Nanobody design against a bacterial HPt domain

The target is a bacterial protein containing an HPt (histidine phosphotransfer) domain, and the binder was a 122-residue nanobody.

Target sequence: MEERRFKVYVDSELSEIVPVFLSNRRKDIELISRALESEDFESIKRVGHMMKGSGGGYGFDFITDLGRKIEEAAGKRDEVRVRRYMEELLLFLDTVEVVYR

Starting nanobody: EVQLQASGGGLVQAGGSLRLSCAASGSIFLIPEMAWYRQSPGKERELVAKSVVEELFYADSVKGRFTISNDAAKNTVDLQMNSLKPEDTAVYYCNALALGKGSTTGRPEDVWGQGTQVTVSS

The two are predicted to dock like this:
Amino acid sequence: MEERRFKVYVDSELSEIVPVFLSNRRKDIELISRALESEDFESIKRVGHMMKGSGGGYGFDFITDLGRKIEEAAGKRDEVRVRRYMEELLLFLDTVEVVYR
Amino acid sequence: EVQLQASGGGLVQAGGSLRLSCAASGSIFLIPEMAWYRQSPGKERELVAKSVVEELFYADSVKGRFTISNDAAKNTVDLQMNSLKPEDTAVYYCNALALGKGSTTGRPEDVWGQGTQVTVSS
């Protein structure tokens, strides 16, 4: 059970897109899980890169920062840091409150 | 499926120490949060200490006396309890927020271990 930890203020015209965007981040978690099992850090790096490029466009700077960190950690084949950043992403997704305005 | 096993409880004199250990097992991908709760007779279960990724949180009543530590490689969380008081007497519960491998929702579950009794005699 998660307490709310984050608020993100988003333009109300994005109200239909943001839920899809956030749902896709949960699919990224699944993809990274499988990639870690096969030590496929190139795939993890690509996921981090895509996250980095998309987060800021919807007001989700936190996701952009995590994307950058995941990309960097994957480039160094640093599984421990990848898992920690994925834990931060998971908590964010479970606790974020999106406020449309 | 993720399961939790707690150990290390027992009887100790006031001023003494105990170390509780909790191990997670099963098909684990991520455990962003592990915690210790306790429940005394007639009271609600209360948070004692929590490890959230790299952040640690303590109830005011245990700050400076208890230390939570985790080992992500082993999926364990320990609670070192020093300077124990009779008021610390309770059943202690390990809790985790865990995401299993192959989850189709990407949503973690709260998992609870069995309680372990800690009794502090005056």

The site lay on two helical stretches of the target, Arg26 to Glu37 and Arg83 to Asp94, together with Met1. Its hydrophobic residues, including Ile29, Leu36, Met86, Leu90 and Leu91, sat among charged side chains. All three nanobody CDR loops touched it. Numbering is sequential along each chain and follows no antibody scheme. Every structure and binding outcome here was computed, and none was measured.

1. The first design combined L30K and D110L. The binder's Leu30, in CDR1, had rested against target Arg83, Met86, Glu87 and Leu90, and its Asp110, in CDR3, against Met1. Together the changes sharply decreased predicted affinity relative to the starting nanobody, and no reliable pose emerged. Burying a lysine charge beside Met86 and Leu90 could be costly, though D110L may have contributed.

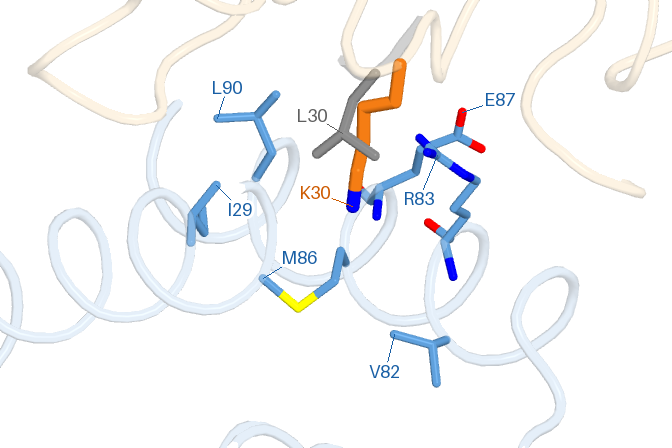
L30K laid onto the earlier pose near target Arg83, Met86, Glu87 and Leu90, with the old side chain gray, the new one orange and target residues blue. In every panel, a dashed line is a polar contact in that particular model; only those that persist from model to model count as bonds in the text.

2. Next came I31R in CDR1 and R107W in CDR3. The backbone of Ile31 had hydrogen-bonded to target Glu87, while Arg107 lay against target Arg26, close to a like charge. This was predicted to be a far poorer binder than the running best, with no dependable placement. Any relief of repulsion was apparently outweighed, perhaps by the difficulty of fitting two bulkier side chains.

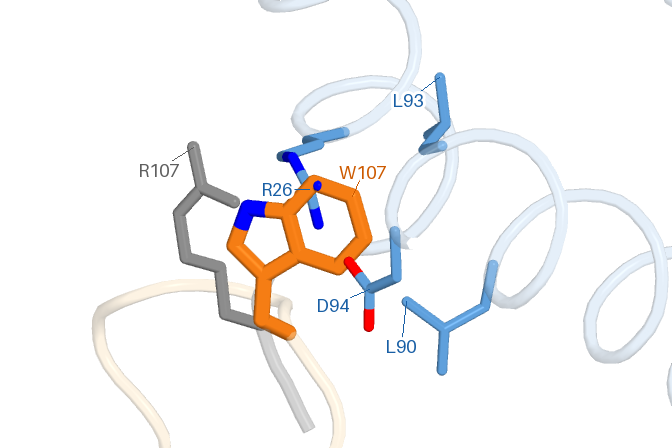
R107W overlaid on the earlier pose, with target Arg26, Leu90 and Asp94.

3. L99H and G106Y both fell in CDR3, where Leu99 had touched target Leu90 and the Gly106 backbone had bonded to target Arg26. The variant was predicted to bind less tightly than the running best. His99 kept Leu90 and added a hydrogen bond to Asp94, and Tyr106 both bonded to and leaned on Arg26. But the pose shifted: the binder gained polar links to target Arg81 and Arg84, while its Phe29 lost Leu36 and Arg83. Unseating that ring probably cost more than the new bonds returned.

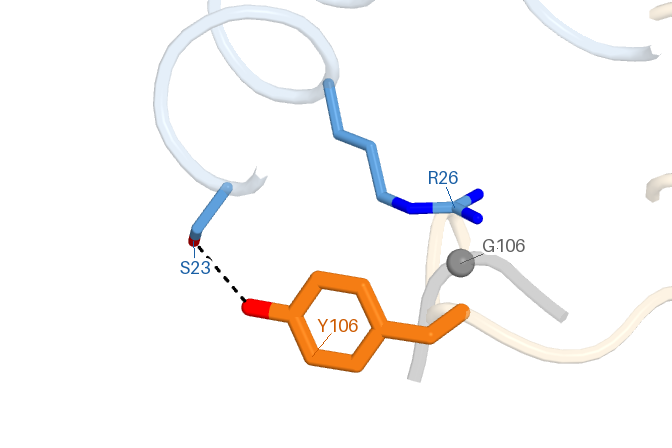
G106Y near target Ser23 and Arg26, with the old binder laid onto the new pose.

4. P32N replaced a CDR1 proline lying against target Glu87, Leu90 and Leu91, and E54Q a CDR2 glutamate salt-bridged to target Arg84. The pair greatly lowered predicted affinity, leaving the complex poorly defined. Asparagine would loosen the loop and put a polar group against two leucines, while glutamine would give up the charge pairing. Either could have mattered.

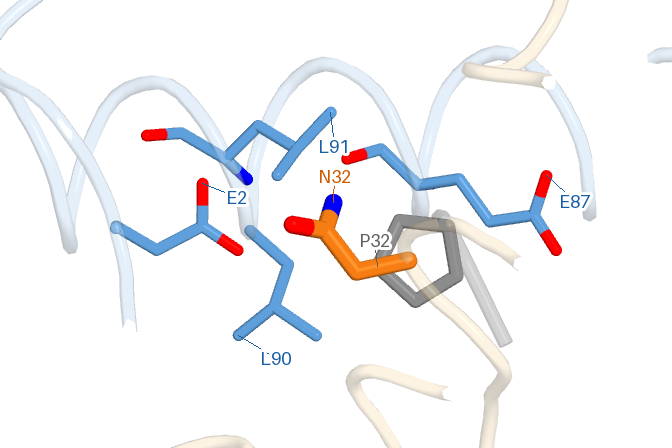
P32N superposed on the earlier pose beside target Glu87, Leu90 and Leu91.

5. L97R and K101R put two arginines into CDR3. Leu97 had only grazed target Leu91, and Lys101 had formed a salt bridge with target Glu37. The result was modelled as a better binder and became the running best. Arg97 found no stable partner, whereas Arg101 kept the bridge and also lay against Glu37, despite nearby target Arg83. The binder's Val52 picked up Leu91, and its Pro32 lost Glu87 and Leu91. The broader guanidinium group may have suited Glu37, but neither change was tested alone.

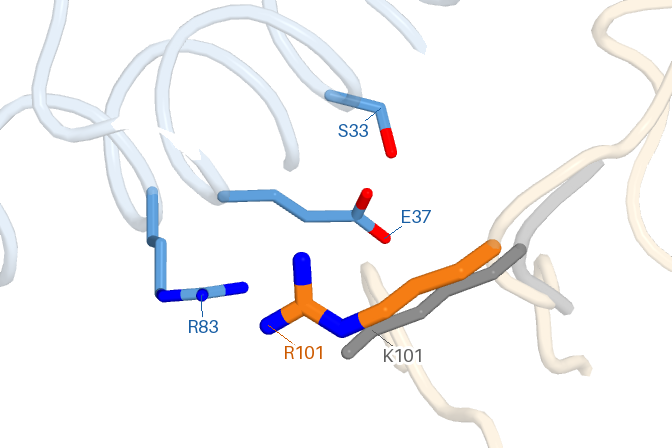
K101R with target Ser33, Glu37 and Arg83.

6. In CDR2, E54D shortened the glutamate paired with target Arg84, and F57S replaced a phenylalanine with no persistent target contact. This variant was expected to bind much less tightly than the running best, and it could not be placed with confidence. Aspartate might fall short of Arg84, or Phe57 might have supported the nanobody's own structure.

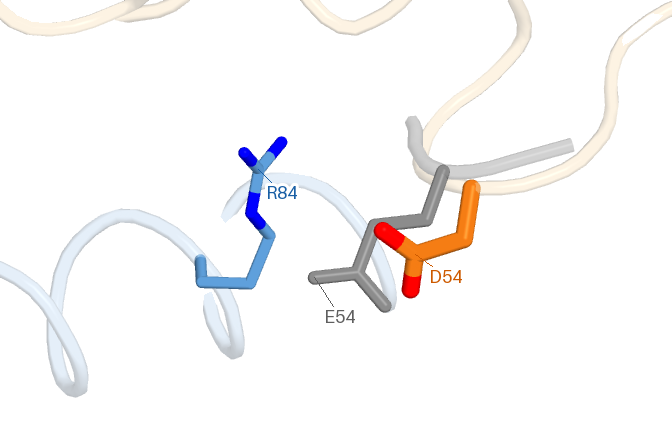
E54D laid onto the earlier pose next to target Arg84.

7. P108G and E109H altered neighbouring CDR3 positions. Pro108 had sat on target Leu90 and Asp94, while Glu109 had no regular partner. The changes increased predicted affinity and were carried forward. Gly108 now hydrogen-bonded to Asp94 through its backbone, and His109 made no lasting contact. The binder's Pro32 regained Glu87, while Val52 eased off Leu91 and Arg101 lost some contact with Glu37. Glycine has the backbone NH that proline lacks, a plausible explanation, although removing a negative charge at 109 may also have helped.

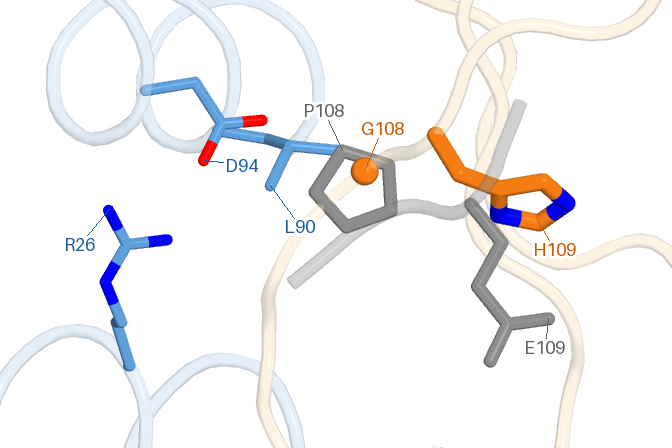
P108G and E109H with target Arg26, Leu90 and Asp94.

8. F29Y was paired with R97L, a return to the starting residue. In CDR1, Phe29 had nestled among target Ile29, Ile32, Ser33, Leu36 and Arg83, its backbone bonded to Arg83, and Arg97 had just brushed target Asp94. This was computed to be a much poorer binder than the running best, with no convincing pose. Leu97 had been compatible with docking at the start, so suspicion fell on pushing a hydroxyl into a largely hydrophobic pocket, though the reversion could share the blame.

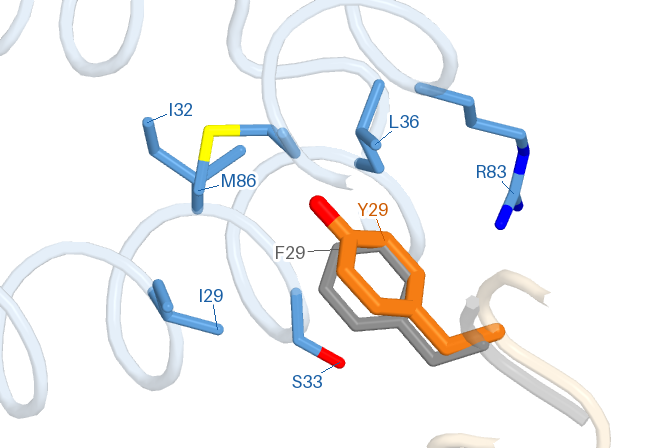
F29Y overlaid on the earlier pose among target Ile29, Ile32, Ser33, Leu36 and Arg83.

9. L30M and L99T replaced two binder leucines that both touched target Leu90, with Leu30 also reaching Met86 and Glu87. The variant was predicted to bind far more weakly than the running best, and its position on the target was uncertain. Methionine is hydrophobic but more flexible, and threonine is shorter and partly polar, so together they may have loosened the cover over Leu90.

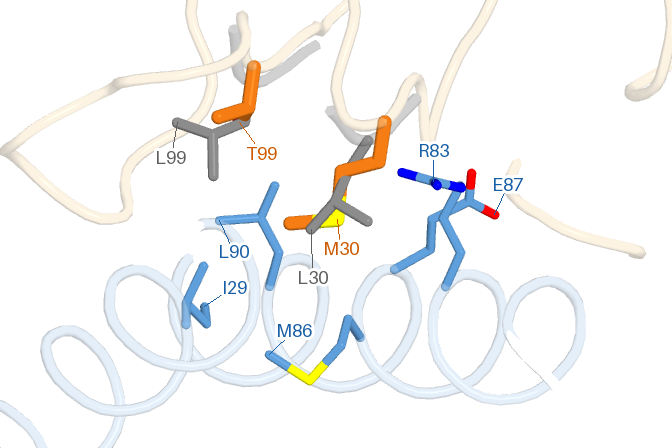
L30M and L99T with target Met86, Glu87 and Leu90.

10. Y58F removed the hydroxyl from a tyrosine that skimmed target Met1, and G106I replaced a CDR3 glycine whose backbone by then bonded to target Arg26 and Glu30. Predicted affinity fell steeply, and no trustworthy arrangement was found. Isoleucine permits far fewer backbone conformations than glycine and may have distorted the loop, but the two changes were not separated.

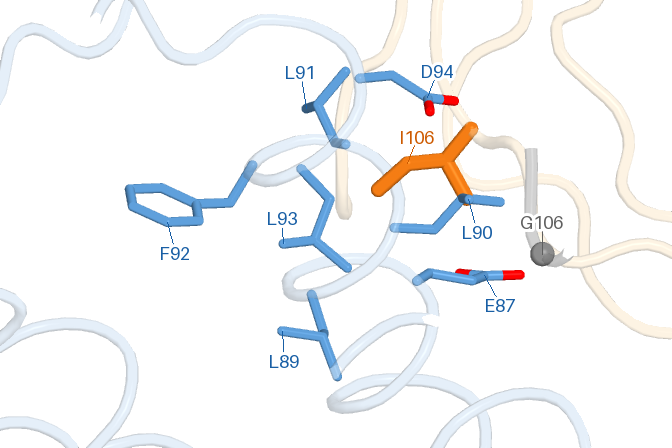
G106I superposed on the earlier pose, with target Glu87, Leu90, Leu91 and Asp94.

11. V52I and V53A changed adjacent CDR2 valines. Val52 had made glancing contact with target Arg4 and Leu91, and Val53 had lain against target Arg84, Glu87 and Glu88. This was modelled as a far weaker binder than the running best, without a settled pose. Alanine would cover less of that helix, and the extra carbon at 52 may have crowded the loop.

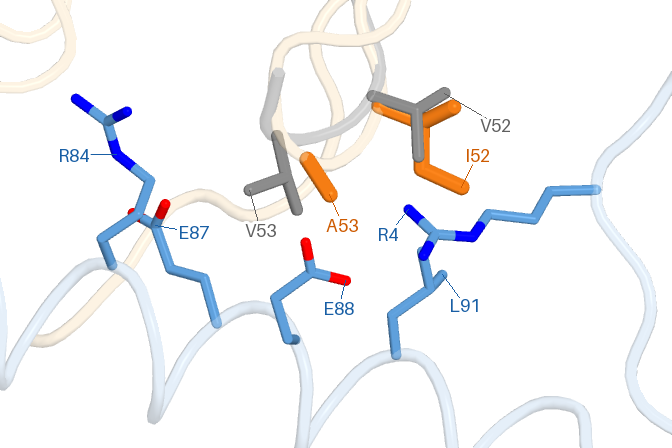
V53A and V52I laid onto the earlier pose near target Arg84, Glu87, Glu88 and Leu91.

12. Y58F, at the binder's marginal contact with target Met1, came again with L99R, which replaced a leucine resting on target Leu90. The variant was expected to bind much less tightly than the running best, and the docking was again unreliable. A charged side chain seemed ill suited to covering Leu90, although Y58F, common to this design and design 10, could not be excluded.

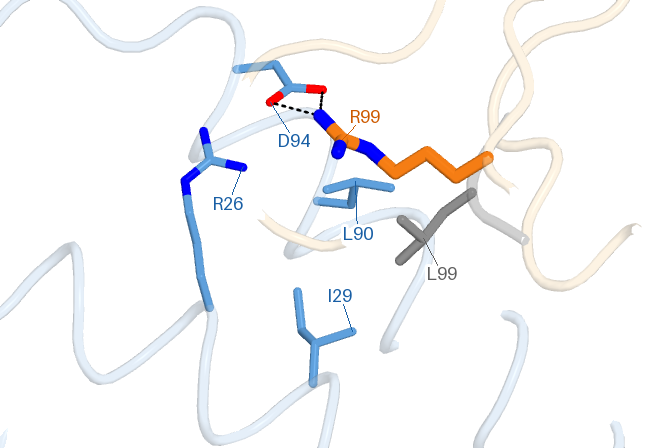
L99R with target Arg26, Ile29, Leu90 and Asp94.

13. R97Y and G102N were both in CDR3. Arg97 had scarcely reached target Asp94, and Gly102 had no consistent contact. The changes raised predicted affinity, giving a new running best. Tyr97 lay against target Met1, Leu91 and Asp94 and hydrogen-bonded to Asp94, while Asn102 stayed unengaged. The backbones of binder Thr105 and Gly106 lost their bonds to target Glu30. Tyrosine was the likelier contributor, offering a ring to the hydrophobic residues and a hydroxyl to the carboxylate, though it was not tested alone.

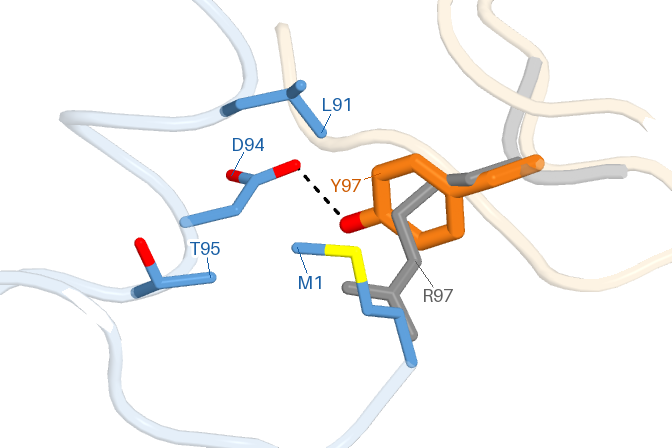
R97Y with target Met1, Leu91, Asp94 and Thr95.

14. L30Q replaced the leucine against target Arg83, Met86, Glu87 and Leu90, and Y97L the tyrosine against target Met1, Leu91 and Asp94. This was predicted to be a much poorer binder than the running best, and no credible complex formed. It probably suffered twice, from a polar amide on a hydrophobic patch and from losing the ring and its hydrogen bond.

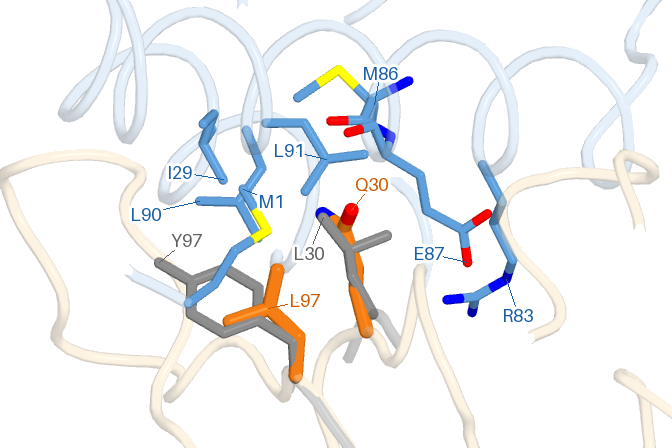
L30Q and Y97L overlaid on the earlier pose, with target Met1, Met86, Leu90 and Leu91.

15. V53Q and R101H came together. Val53 had touched target Glu87 and Glu88, and Arg101 had held the salt bridge to target Glu37. The variant was computed to bind far less tightly than the running best, with its pose left unresolved. Histidine is shorter and mostly neutral, so it would probably weaken the bridge, and glutamine might fit less snugly than valine.

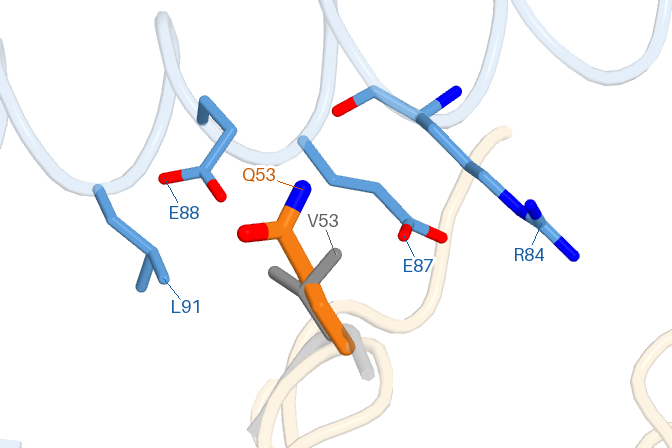
V53Q superposed on the earlier pose beside target Arg84, Glu87, Glu88 and Leu91.

16. S103G and D110S trimmed two CDR3 side chains. Ser103 had lightly touched target Glu30, and Asp110 had hydrogen-bonded to the backbone of target Met1. Predicted affinity was essentially unaltered, and the running best was kept. Gly103 still grazed Glu30, while Ser110 let go of Met1. The binder gained bonds from Arg101 to the target's Ser33 backbone and from the Gly106 backbone to Glu30. Either these offset the loss, or the Met1 bond was worth little.

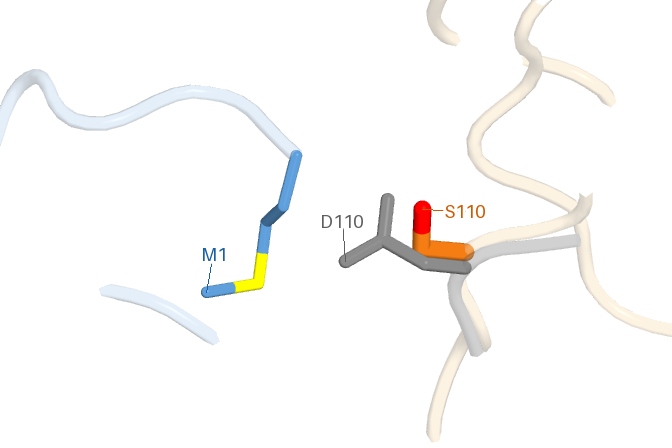
D110S with target Met1.

17. L30F enlarged the leucine seated on target Arg83, Met86, Glu87 and Leu90, and E54L replaced the glutamate lying along target Arg84. This was modelled as a far poorer binder than the running best, and it found no clear position. The ring may have been too bulky, and leucine offered the arginine no complementary charge.

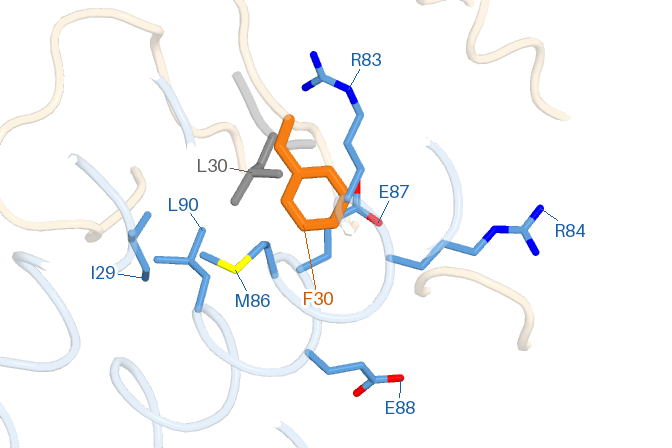
L30F laid onto the earlier pose among target Arg83, Met86, Glu87 and Leu90.

18. L30N and E54Q put amides at those same binder positions, facing the target's Met86 and Leu90 patch and its Arg84, respectively. The variant was predicted to bind much more weakly than the running best, and no firm pose was obtained. Asparagine resembles leucine in shape but is polar, which probably suited the patch badly, and neutralising Glu54 may have added to the loss.

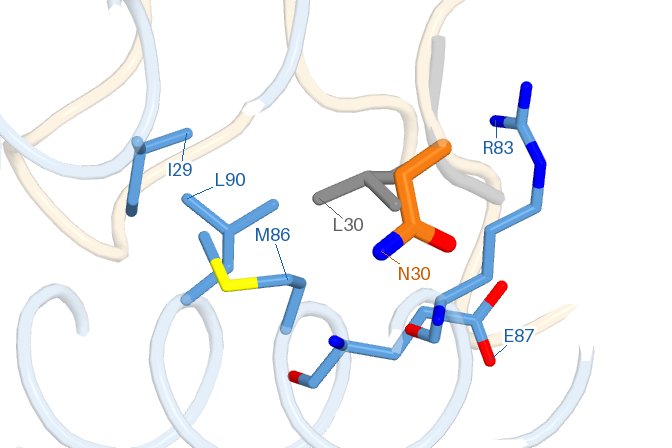
L30N overlaid on the earlier pose near target Arg83, Met86, Glu87 and Leu90.

Design 13 was the best overall, with a confidently modelled interface and much better predicted binding than the start. It differed from the start by L97Y, K101R, G102N, P108G and E109H, all in CDR3.

Final nanobody: EVQLQASGGGLVQAGGSLRLSCAASGSIFLIPEMAWYRQSPGKERELVAKSVVEELFYADSVKGRFTISNDAAKNTVDLQMNSLKPEDTAVYYCNAYALGRNSTTGRGHDVWGQGTQVTVSS

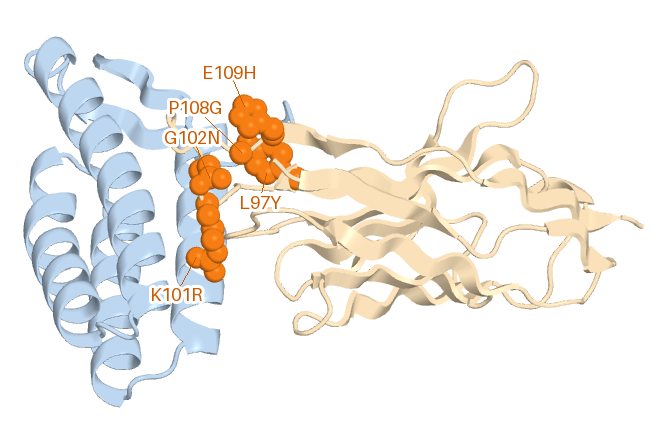
The final complex, with the target pale blue, the binder pale orange and the side chains that differ from the start as orange spheres.

The predictions favored a binder with a closely fitted hydrophobic centre: Phe29 against target Ile29 and Leu36, Leu30 over Met86 and Leu90, Pro32 against Leu90 and Leu91, and Leu99 on Leu90. Around it, they favored the binder's compact Val53 against Glu87 and Glu88, acidic Glu54 beside Arg84, and a long basic side chain at 101 for Glu37. Target Asp94 was best served by two donors, the hydroxyl of Tyr97, whose ring also covered Met1 and Leu91, and the backbone of Gly108. Flexible Gly106 presented its backbone to target Arg26.

The predictions argued against polar or charged groups in that centre, and against new bonds that come at the cost of unseating Phe29. Every design replacing binder Leu30, Val53, Glu54, Leu99 or Gly106 fared worse, even with conservative substitutions, whereas peripheral positions 102, 103, 109 and 110 could vary. Because all changes came in pairs, these preferences remain inferences about individual residues.